A charged side chain set among greasy ones poses a double problem for a binder, which must cover the nonpolar surface while compensating the charge for any water it loses. The UPAR/Ly6 domain-containing protein CG9338 of Drosophila melanogaster presents such a site: a short helix bearing an arginine, two phenylalanines, a leucine and two amides, with proline-containing loops nearby.

The target sequence is IKCYQCDSLTNSECGKDIKSDSSLVLDCTKMAPPRFLQNFFPVRNATGCMKQTIDIPGNPQIVRSCYFGNIADTKVGCQTDPSLTINKLLSCEVCTEDECN

The starting binder, an antibody Fv, is VH: EVQLVESGGGLVQPGGSLRLSCAASGFTFSDYWMNWVRQAPGKGLEWVGEIYTKKKSYTTHYAESVKGRFTISRDDSKNSLYLQMNSLKTEDTAVYYCARDIGYSYDVSREDIAQSPWGQGTTVTVSS VL: DIVMTQTPLSLSVTPGQPASISCKSSQSLSWLLRLTFLNWVLQKPGQSPQRLIYEASNRSSGVPDRFSGSGSGTDFTLKISRVEAEDVGVYYCMQDYTPWTFGQGTKLEIK

The predicted pose of the binder on its target:
């Protein structure tokens, strides 16, 4: 599966309609997820994409990435930020088509 | 104060066994993944293996050079990390360090990250 | 495994002069929201290793501000603005994105 991989803190275009920017597309089979995700859920091969809104206190950011969790349990699989005790997960949308996030 | 103290090093013959211990204090040991790292005389740092927390079923991973011979375990009630070394080879001669990895408090305390908790090391010599 | 390549492997510096050490990783060490899994570890002669820099650019407690880390993705740099005699030792880059791997080390000596 191929997904957009970016965040709006690093690249402001990530917070907009990014369907016109193929330079941000990543083949998820070529990406190792960071090892710390194992703290939060059983890490799987990516079969989905995700789009998250994360509040860095007072500064909401958009995060787009490969989804390494269980498609049937996105509440657990969306725990991908080790700073969630400081940052707040406002929303997480998981989809299963190439470039759907 | 965060401390890690290794013990159990010594001289052992090739094919022998040795068990190292690492005593932790000053932090909630059960919340952290732990690592073993070694350094052969005059050489660089080499990762040996890791162990996760109880929540992750104490999962372990090993460097290829030690897989099948070394076993990492922990006892959270004693704040202790262990390295069981079997079938020792001369190339296992090194100073062995334990080191703290990430945990649930990773994102809450930057001062915990900044403390750089490595032990002082314990020496293992494998020779005839 | 993520391979970490350091250059130079040895560095001889006159006190008061700057020093720079490069580290390249075989895969990106960057994660979302600028989280970067690159550390610099210093081992002074006769001592155990200690973390100098975490998350590519953050100094550990007690590390002088003459040390600075930079970089993202696969290319990272440690700089010492003015080398002092106490800075001698071996500098390792280390990634913790996957199970830890180290660069081969850079030995810093005083000329």
């Amino acid at each position: 599966i191929k997904c957009y991989q970016c965040d709006s803190l690093t690249n402001s275009e990530c917070g907009k309609d990014i369907k016109s920017d193929s330079s941000l597309v990543l083949d998820c089979t070529k990406m190792a997820p960071p090892r710390f995700l194992q703290n939060f859920f059983p890490v799987r091969n990516a079969t989905g994409c995700m789009k998250q809104t994360i509040d860095i206190p007072g500064n909401p950011q958009i995060v787009r990435s490969c989804y390494f969790g269980n498609i049937a349990d996105t509440k657990v699989g969306c725990q991908t930020d080790p700073s969630l005790t400081i940052n707040k997960l406002l929303s997480c949308e998981v989809c299963t088509e190439d470039e759907c996030n | 104060e965060v401390q890690l103290v290794e013990s159990g090093g010594g001289l052992v013959q090739p094919g022998g066994s040795l068990r190292l211990s690492c005593a932790a204090s000053g932090f909630t040991f059960s919340d952290y993944w732990m690592n073993w790292v070694r350094q052969a005389p005059g050489k660089g740092l080499e990762w040996v293996g890791e162990i996760y927390t109880k929540k992750k079923s104490y999962t372990t991973h090993y460097a290829e050079s030690v897989k099948g011979r070394f076993t990492i375990s922990r006892d959270d009630s004693k704040n202790s990390l262990y390295l069981q070394m079997n079938s020792l080879k001369t190339e296992d001669t090194a100073v062995y360090y334990c080191a703290r990895d990430i945990g649930y408090s990773y994102d809450v305390s930057r001062e915990d990250i900044a403390q750089s908790p490595w032990g002082q090391g314990t020496t293992v010599t494998v020779s005839s | 495994d993520i391979v970490m390549t350091q250059t130079p492997l040895s560095l001889s510096v006159t006190p008061g002069q700057p020093a720079s050490i490069s580290c390249k990783s075989s895969q990106s060490l960057s994660w979302l929201l600028r989280l970067t899994f690159l550390n610099w570890v210093l081992q002074k002669p006769g001592q155990s290793p200690q973390r100098l820099i975490y998350e590519a650019s953050n100094r550990s407690s007690g590390v002088p501000d003459r040390f600075s880390g930079s970089g993202s993705g696969t290319d990272f740099t440690l700089k010492i603005s003015r080398v002092e005699a106490e800075d001698v030792g071996v500098y390792y880059c280390m990634q913790d994105y996957t199970p830890w791997t180290f660069g081969q080390g850079t030995k810093l000596e005083i000329k």

All structures and changes in binding described here are computed, and none is measured at the bench. Binder residues are marked HC or LC, for heavy or light chain, and numbered sequentially along each chain; unmarked residues belong to the target.

At the start, HC E50 and HC D101 form salt bridges with R35, while LC W31 lies against P34, F36, L37 and their neighbours. Each mutant is built on, and compared with, the best design so far, called the incumbent.

The first substitution, HC K56R, replaces a lysine that touches Q38 and N39 and hydrogen-bonds to the Q38 backbone. In predicted binding, the mutant outperforms the starting design and becomes the incumbent. Arginine keeps the hydrogen bond but packs less, so the contacts do not explain the gain.

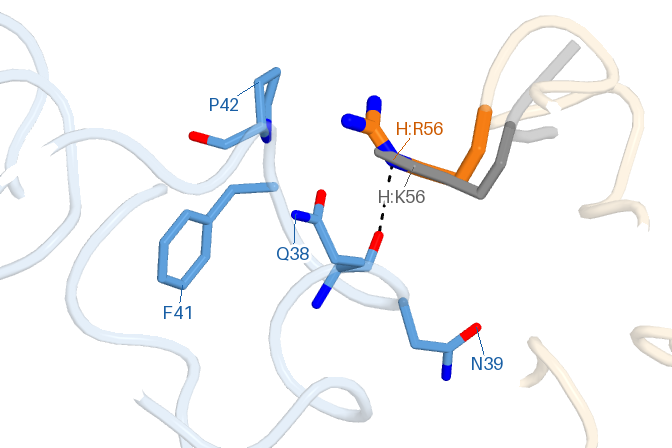
HC K56R is shown near Q38 and N39, with the old side chain gray, the new one orange and target residues blue. These views use one predicted model apiece and draw its polar contacts as dashes; the text counts only contacts that most of the models share.

HC R56K, HC Y106L, HC D107G and LC P99V alter, respectively, the Q38 contact, a ring against F40 and L84, and glancing contacts with T85 and R35. In the model, they appear to leave the binder worse at binding. HC L106 reaches additional residues, but HC W33 and HC Y52 lose Q38. Restoring the lysine plausibly contributes to the setback.

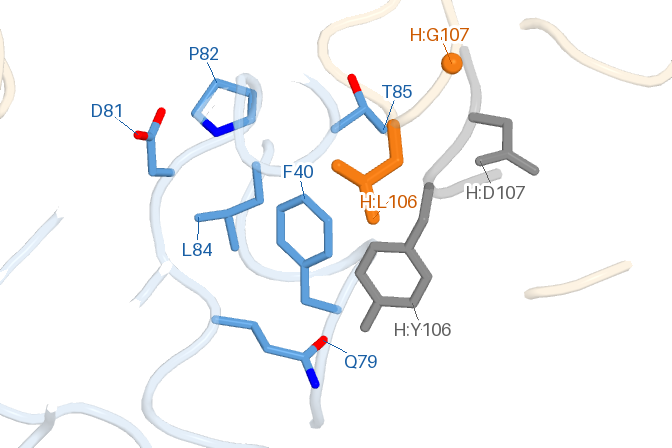
HC Y106L and HC D107G are shown with F40, P82, L84 and T85.

Next come HC G103N, where the backbone bonds to N39; LC W31Y, against M31, P34 and F36; LC L32G, against C6 and V63; and LC Y97W, along A32 to R35. The modelled mutant binds more favorably than the incumbent, and all four substitutions are kept. LC Y31 touches P34, F36, L37 and T80, while LC W97 preserves the hydrogen bonds to the target backbone and reaches M31. Its broader ring may suit this methionine and proline surface, though no substitution is isolated.

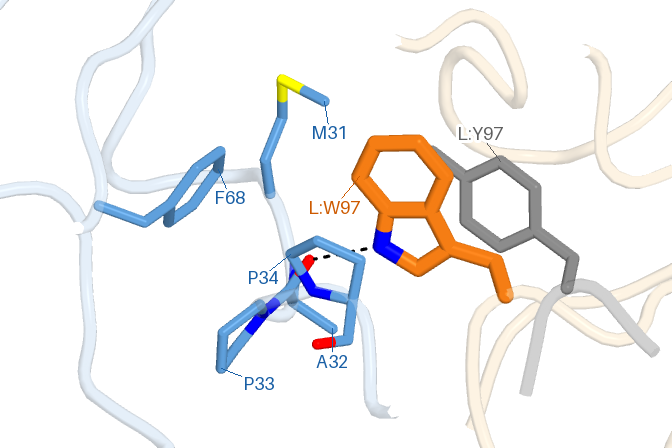
LC Y97W is shown with M31, A32, P33 and P34.

HC V108I changes a residue without steady target contact, and its companion LC P99E one that grazes R35. For binding, the pair is predicted to be beneficial, and both carry forward. Neither residue gains a contact, although HC R110 now bonds to S83 and LC Y31 reaches M50. Glutamate may complement the charge of R35 from a distance, but no salt bridge appears.

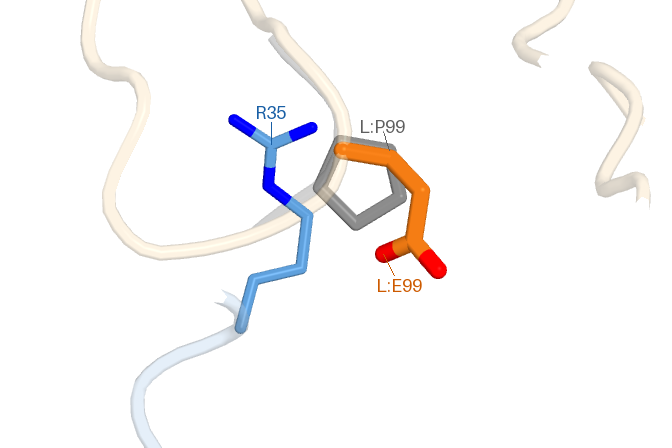
LC P99E is shown with R35.

HC R56K, LC Y31W, LC W97Y and LC E99P restore starting residues at Q38, the F36 patch, the M31 loop and R35, respectively. The mutant's computed binding falls far below the incumbent's. LC W31 adds F68, but LC Y97 lacks the contacts with M31 and P33 and the bond to A32. Thinner coverage of that loop may be part of the cost.

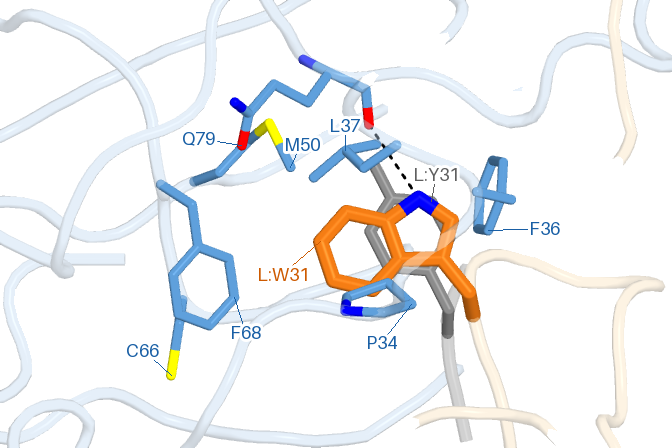
LC Y31W is shown with P34, F36, L37, M50, F68 and Q79.

Another mutant combines HC Y52S, at a hydrogen bond to Q38; HC I108S, without steady contact; LC Y31L, on the F36 patch; and LC W100Y, at the fringe of R35. In the model, these appear to leave binding much worse. The pose shifts, HC S52 no longer holds Q38, LC L31 loses P34 and M50, and the HC D101 salt bridge breaks. The lost rings may have helped position the helix.

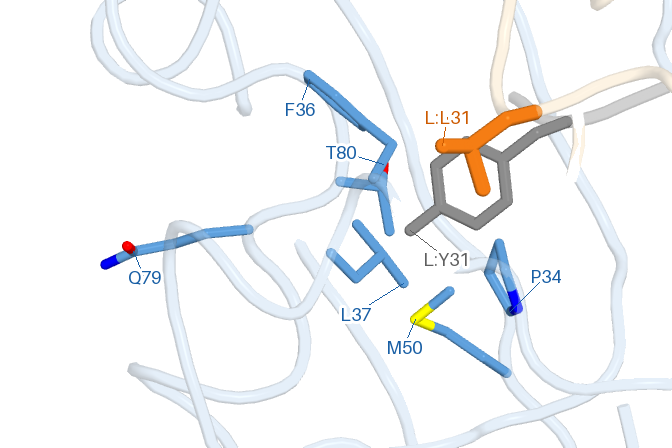
LC Y31L is shown with P34, F36, L37, M50 and T80.

HC Y52R, HC I102T, HC S105G and LC Y31W change the Q38 partner, two residues that skim the helix, and the tyrosine that bonds to the Q79 backbone. This mutant is predicted to bind less favorably than the incumbent. HC R52 bonds to Q38 without packing against it, and LC W31 loses the bond to Q79. Either loss could matter.

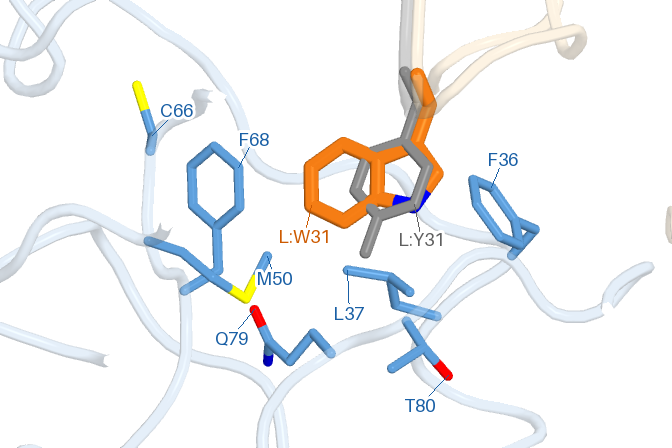
LC Y31W is shown with F36, L37, M50, F68 and Q79.

Taken as a pair, HC S105G and LC Y31W replace the serine skimming N39, F40 and P82 and the tyrosine on the F36 patch. Their predicted effect on binding is detrimental. Glycine keeps the same faint contacts, while tryptophan bonds to the backbone of T80 instead of Q79, and HC Y106 loses Q79 and P82. The bulkier ring or a more flexible HC loop may unsettle this region.

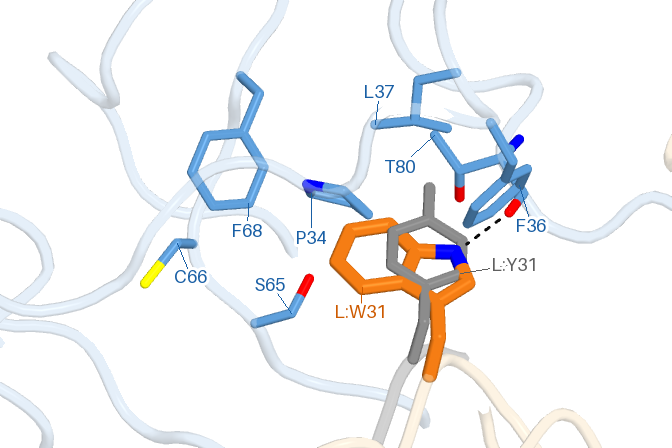
LC Y31W is shown with P34, F36, L37, F68 and T80.

LC G32F adds a ring where glycine only brushes D7 and V63, and LC L35G removes a side chain resting on F36 and D81. In computed binding, the mutant underperforms the incumbent. LC F32 meets D7, L9, I54 and V63, but LC G35 makes no steady contact. New packing on that neighbouring surface apparently does not offset the other changes.

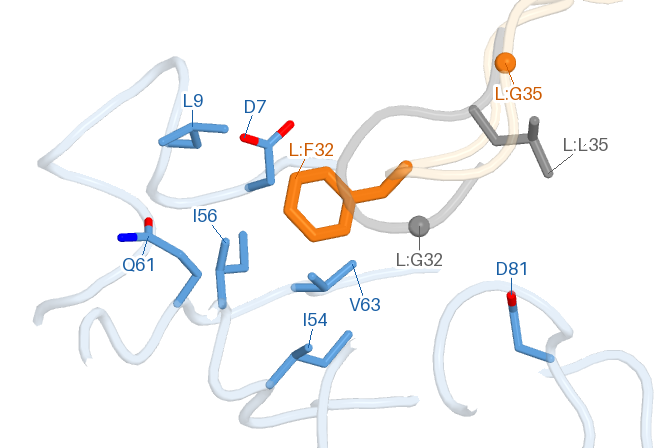
LC G32F and LC L35G are shown with D7, L9, I54, V63 and D81.

HC Y32F and HC E111R, both without steady target contact, accompany HC I102T, near R35, and HC Y106P, which replaces a ring touching F40 and P82 and bonding to Q79. Modelled binding appears no better or worse, so the incumbent stays. Proline retains only F40. The tyrosine's other contacts may be dispensable, or offset by new LC hydrogen bonds to T80 and D81.

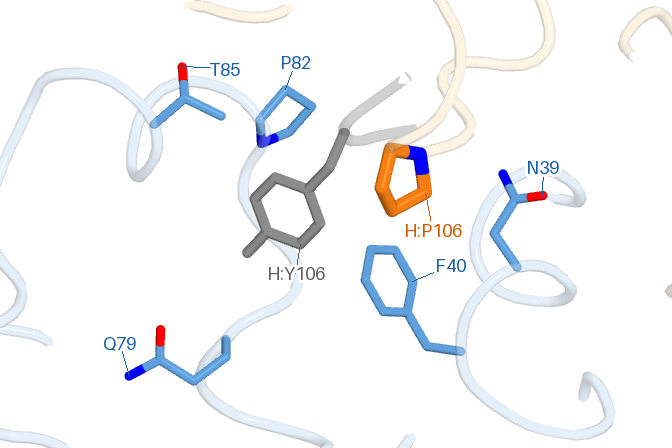
HC Y106P is shown with F40, Q79 and P82.

HC R56L alone replaces the arginine that lies against Q38 and bonds to its backbone. The mutant is predicted to bind about as favorably as the incumbent, which is retained. Leucine keeps the packing without the bond, while HC K55 bonds to the N39 backbone. Positive charge at HC position 56 therefore seems unnecessary.

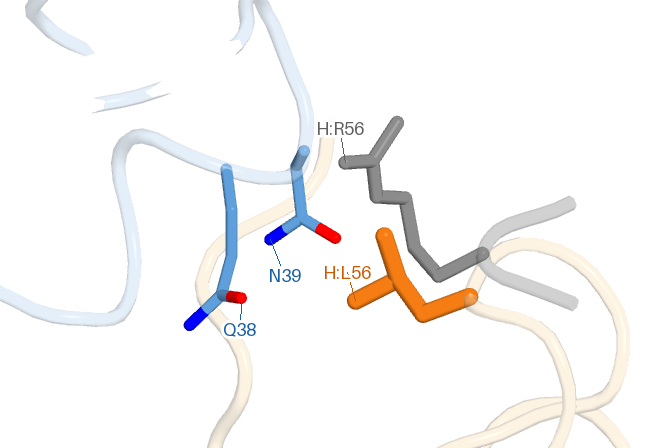
HC R56L is shown with Q38 and N39.

HC R56S, HC D101Q, LC Y31I and LC W97D alter a Q38 contact, a salt bridge to R35 and the two rings against P34. Their predicted effect on binding is severely detrimental. The model finds no reliable pose, so new contacts cannot be assigned. Removing charge pairing and aromatic surface together probably leaves too little to anchor the helix.

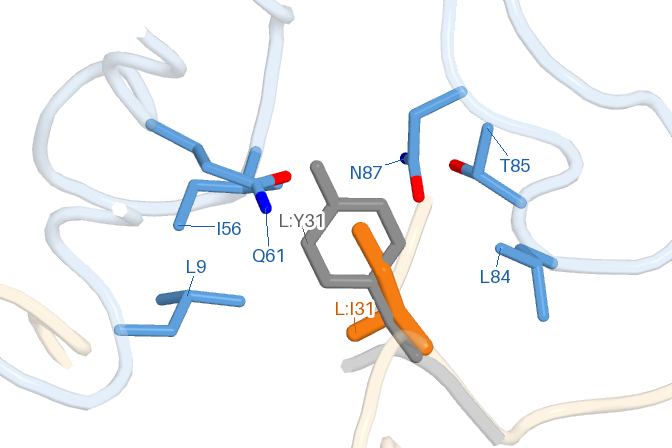
LC Y31I is shown near L9, I56, Q61 and L84, with the old binder superimposed on the new pose.

HC W33Y shrinks a ring that rests against R35 and N39. The mutant's predicted binding falls below the incumbent's. Tyrosine still touches R35 and now hydrogen-bonds to N39. Because this substitution stands alone, it suggests that the broad indole face is worth more here than an added polar contact.

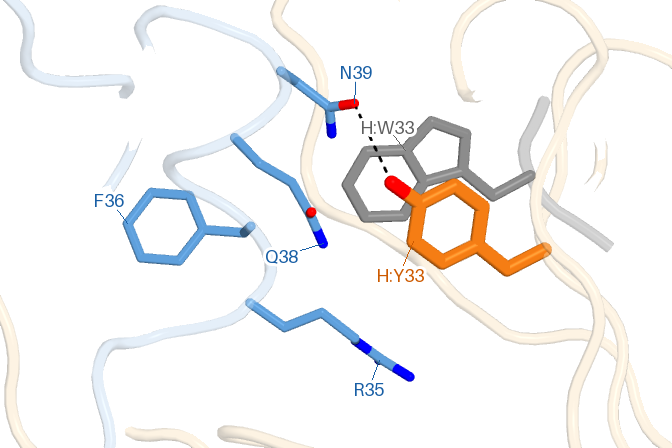
HC W33Y is shown with R35, F36, Q38 and N39.

LC Y31W and LC E99P exchange the tyrosine on the F36 patch and the glutamate near R35. In the model, they appear to weaken binding. Proline still grazes R35, while tryptophan gains F68 and T80 but gives up M50 and the bond to Q79. A poorer ring fit, the lost negative charge, or both may be responsible.

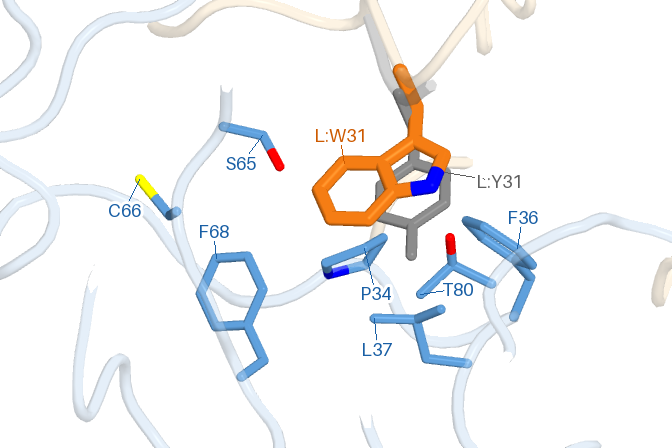
LC Y31W is shown with P34, F36, L37, F68 and T80.

LC T98E replaces a threonine whose backbone hydrogen-bonds to R35. From the computed complex, the mutant is expected to bind less favorably than the incumbent. The hydrogen bond disappears, and glutamate merely brushes A32, P33 and R35. At this position, backbone geometry seems to count for more than another acid near the arginine.

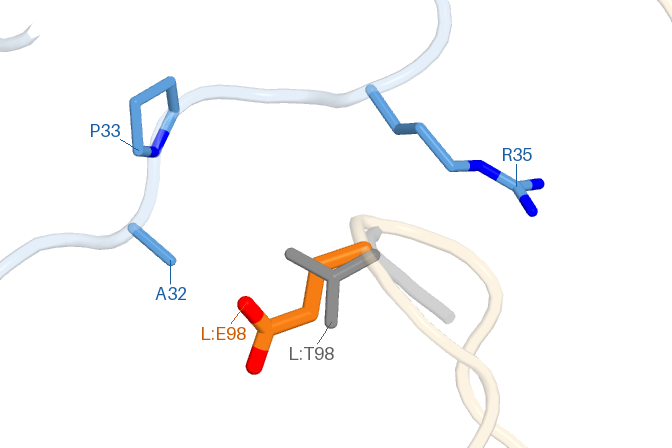
LC T98E is shown with A32, P33 and R35.

HC Y104F and LC Y31F strip hydroxyls from two rings on F36, alongside LC R34G, at the edge of L9 and I56, and LC W97Y, on the M31 loop. For binding, the combination is predicted to be detrimental. Both phenylalanines keep F36, and the LC G34 backbone bonds to D7. However, LC F31 lacks the bond to Q79, and LC Y97 loses M31 and the bond to A32, which may outweigh the new contacts.

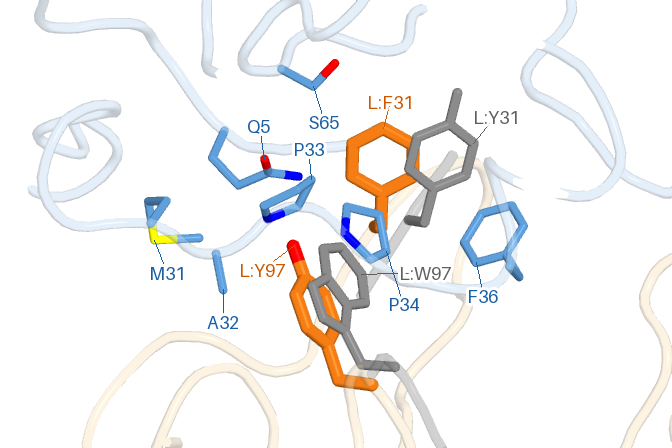
LC Y31F and LC W97Y are shown with M31, A32, P33, P34 and F36.

The best design overall is thus the fourth mutant, carrying HC K56R, HC G103N, HC V108I, LC W31Y, LC L32G, LC Y97W and LC P99E. Its interface is confidently modelled, and its predicted binding is far better than that of the starting design.

Its sequence is VH: EVQLVESGGGLVQPGGSLRLSCAASGFTFSDYWMNWVRQAPGKGLEWVGEIYTKKRSYTTHYAESVKGRFTISRDDSKNSLYLQMNSLKTEDTAVYYCARDINYSYDISREDIAQSPWGQGTTVTVSS VL: DIVMTQTPLSLSVTPGQPASISCKSSQSLSYGLRLTFLNWVLQKPGQSPQRLIYEASNRSSGVPDRFSGSGSGTDFTLKISRVEAEDVGVYYCMQDWTEWTFGQGTKLEIK

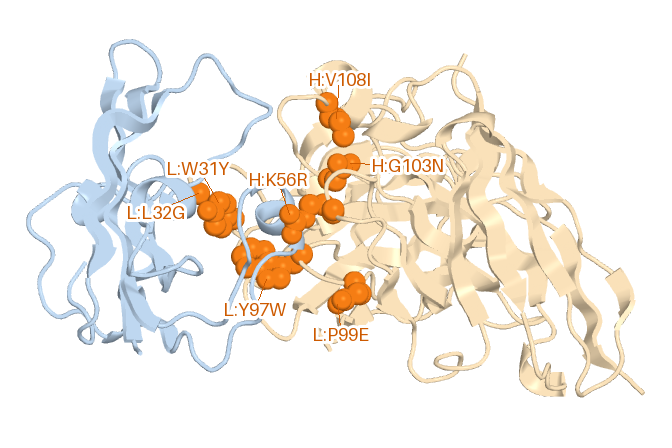
The final complex is shown with the target pale blue, the binder pale orange and side chains that differ from the start as orange spheres.

The predictions favor a binder that surrounds R35 with carboxylates at HC 50 and HC 101, backbone hydrogen bonds from LC 96 to LC 98, and tryptophan at HC 33. Around this polar centre they favor nonpolar cover: tryptophan at LC 97 over M31, P33 and P34, tyrosine at HC 104 and leucine at LC 35 on F36, and tyrosine at HC 52 against Q38. Tyrosine appears to suit LC 31, where it both covers the F36 patch and bonds to Q79. Every mutant that replaces it fares worse, although none changes it alone.

Arginine or leucine serves at HC 56, glutamate at LC 99 may help, and HC 106 seems tolerant. The predictions discourage lysine at HC 56, glutamate at LC 98, smaller side chains in place of the central aromatics, and trading established contacts with the helix for extra bulk elsewhere.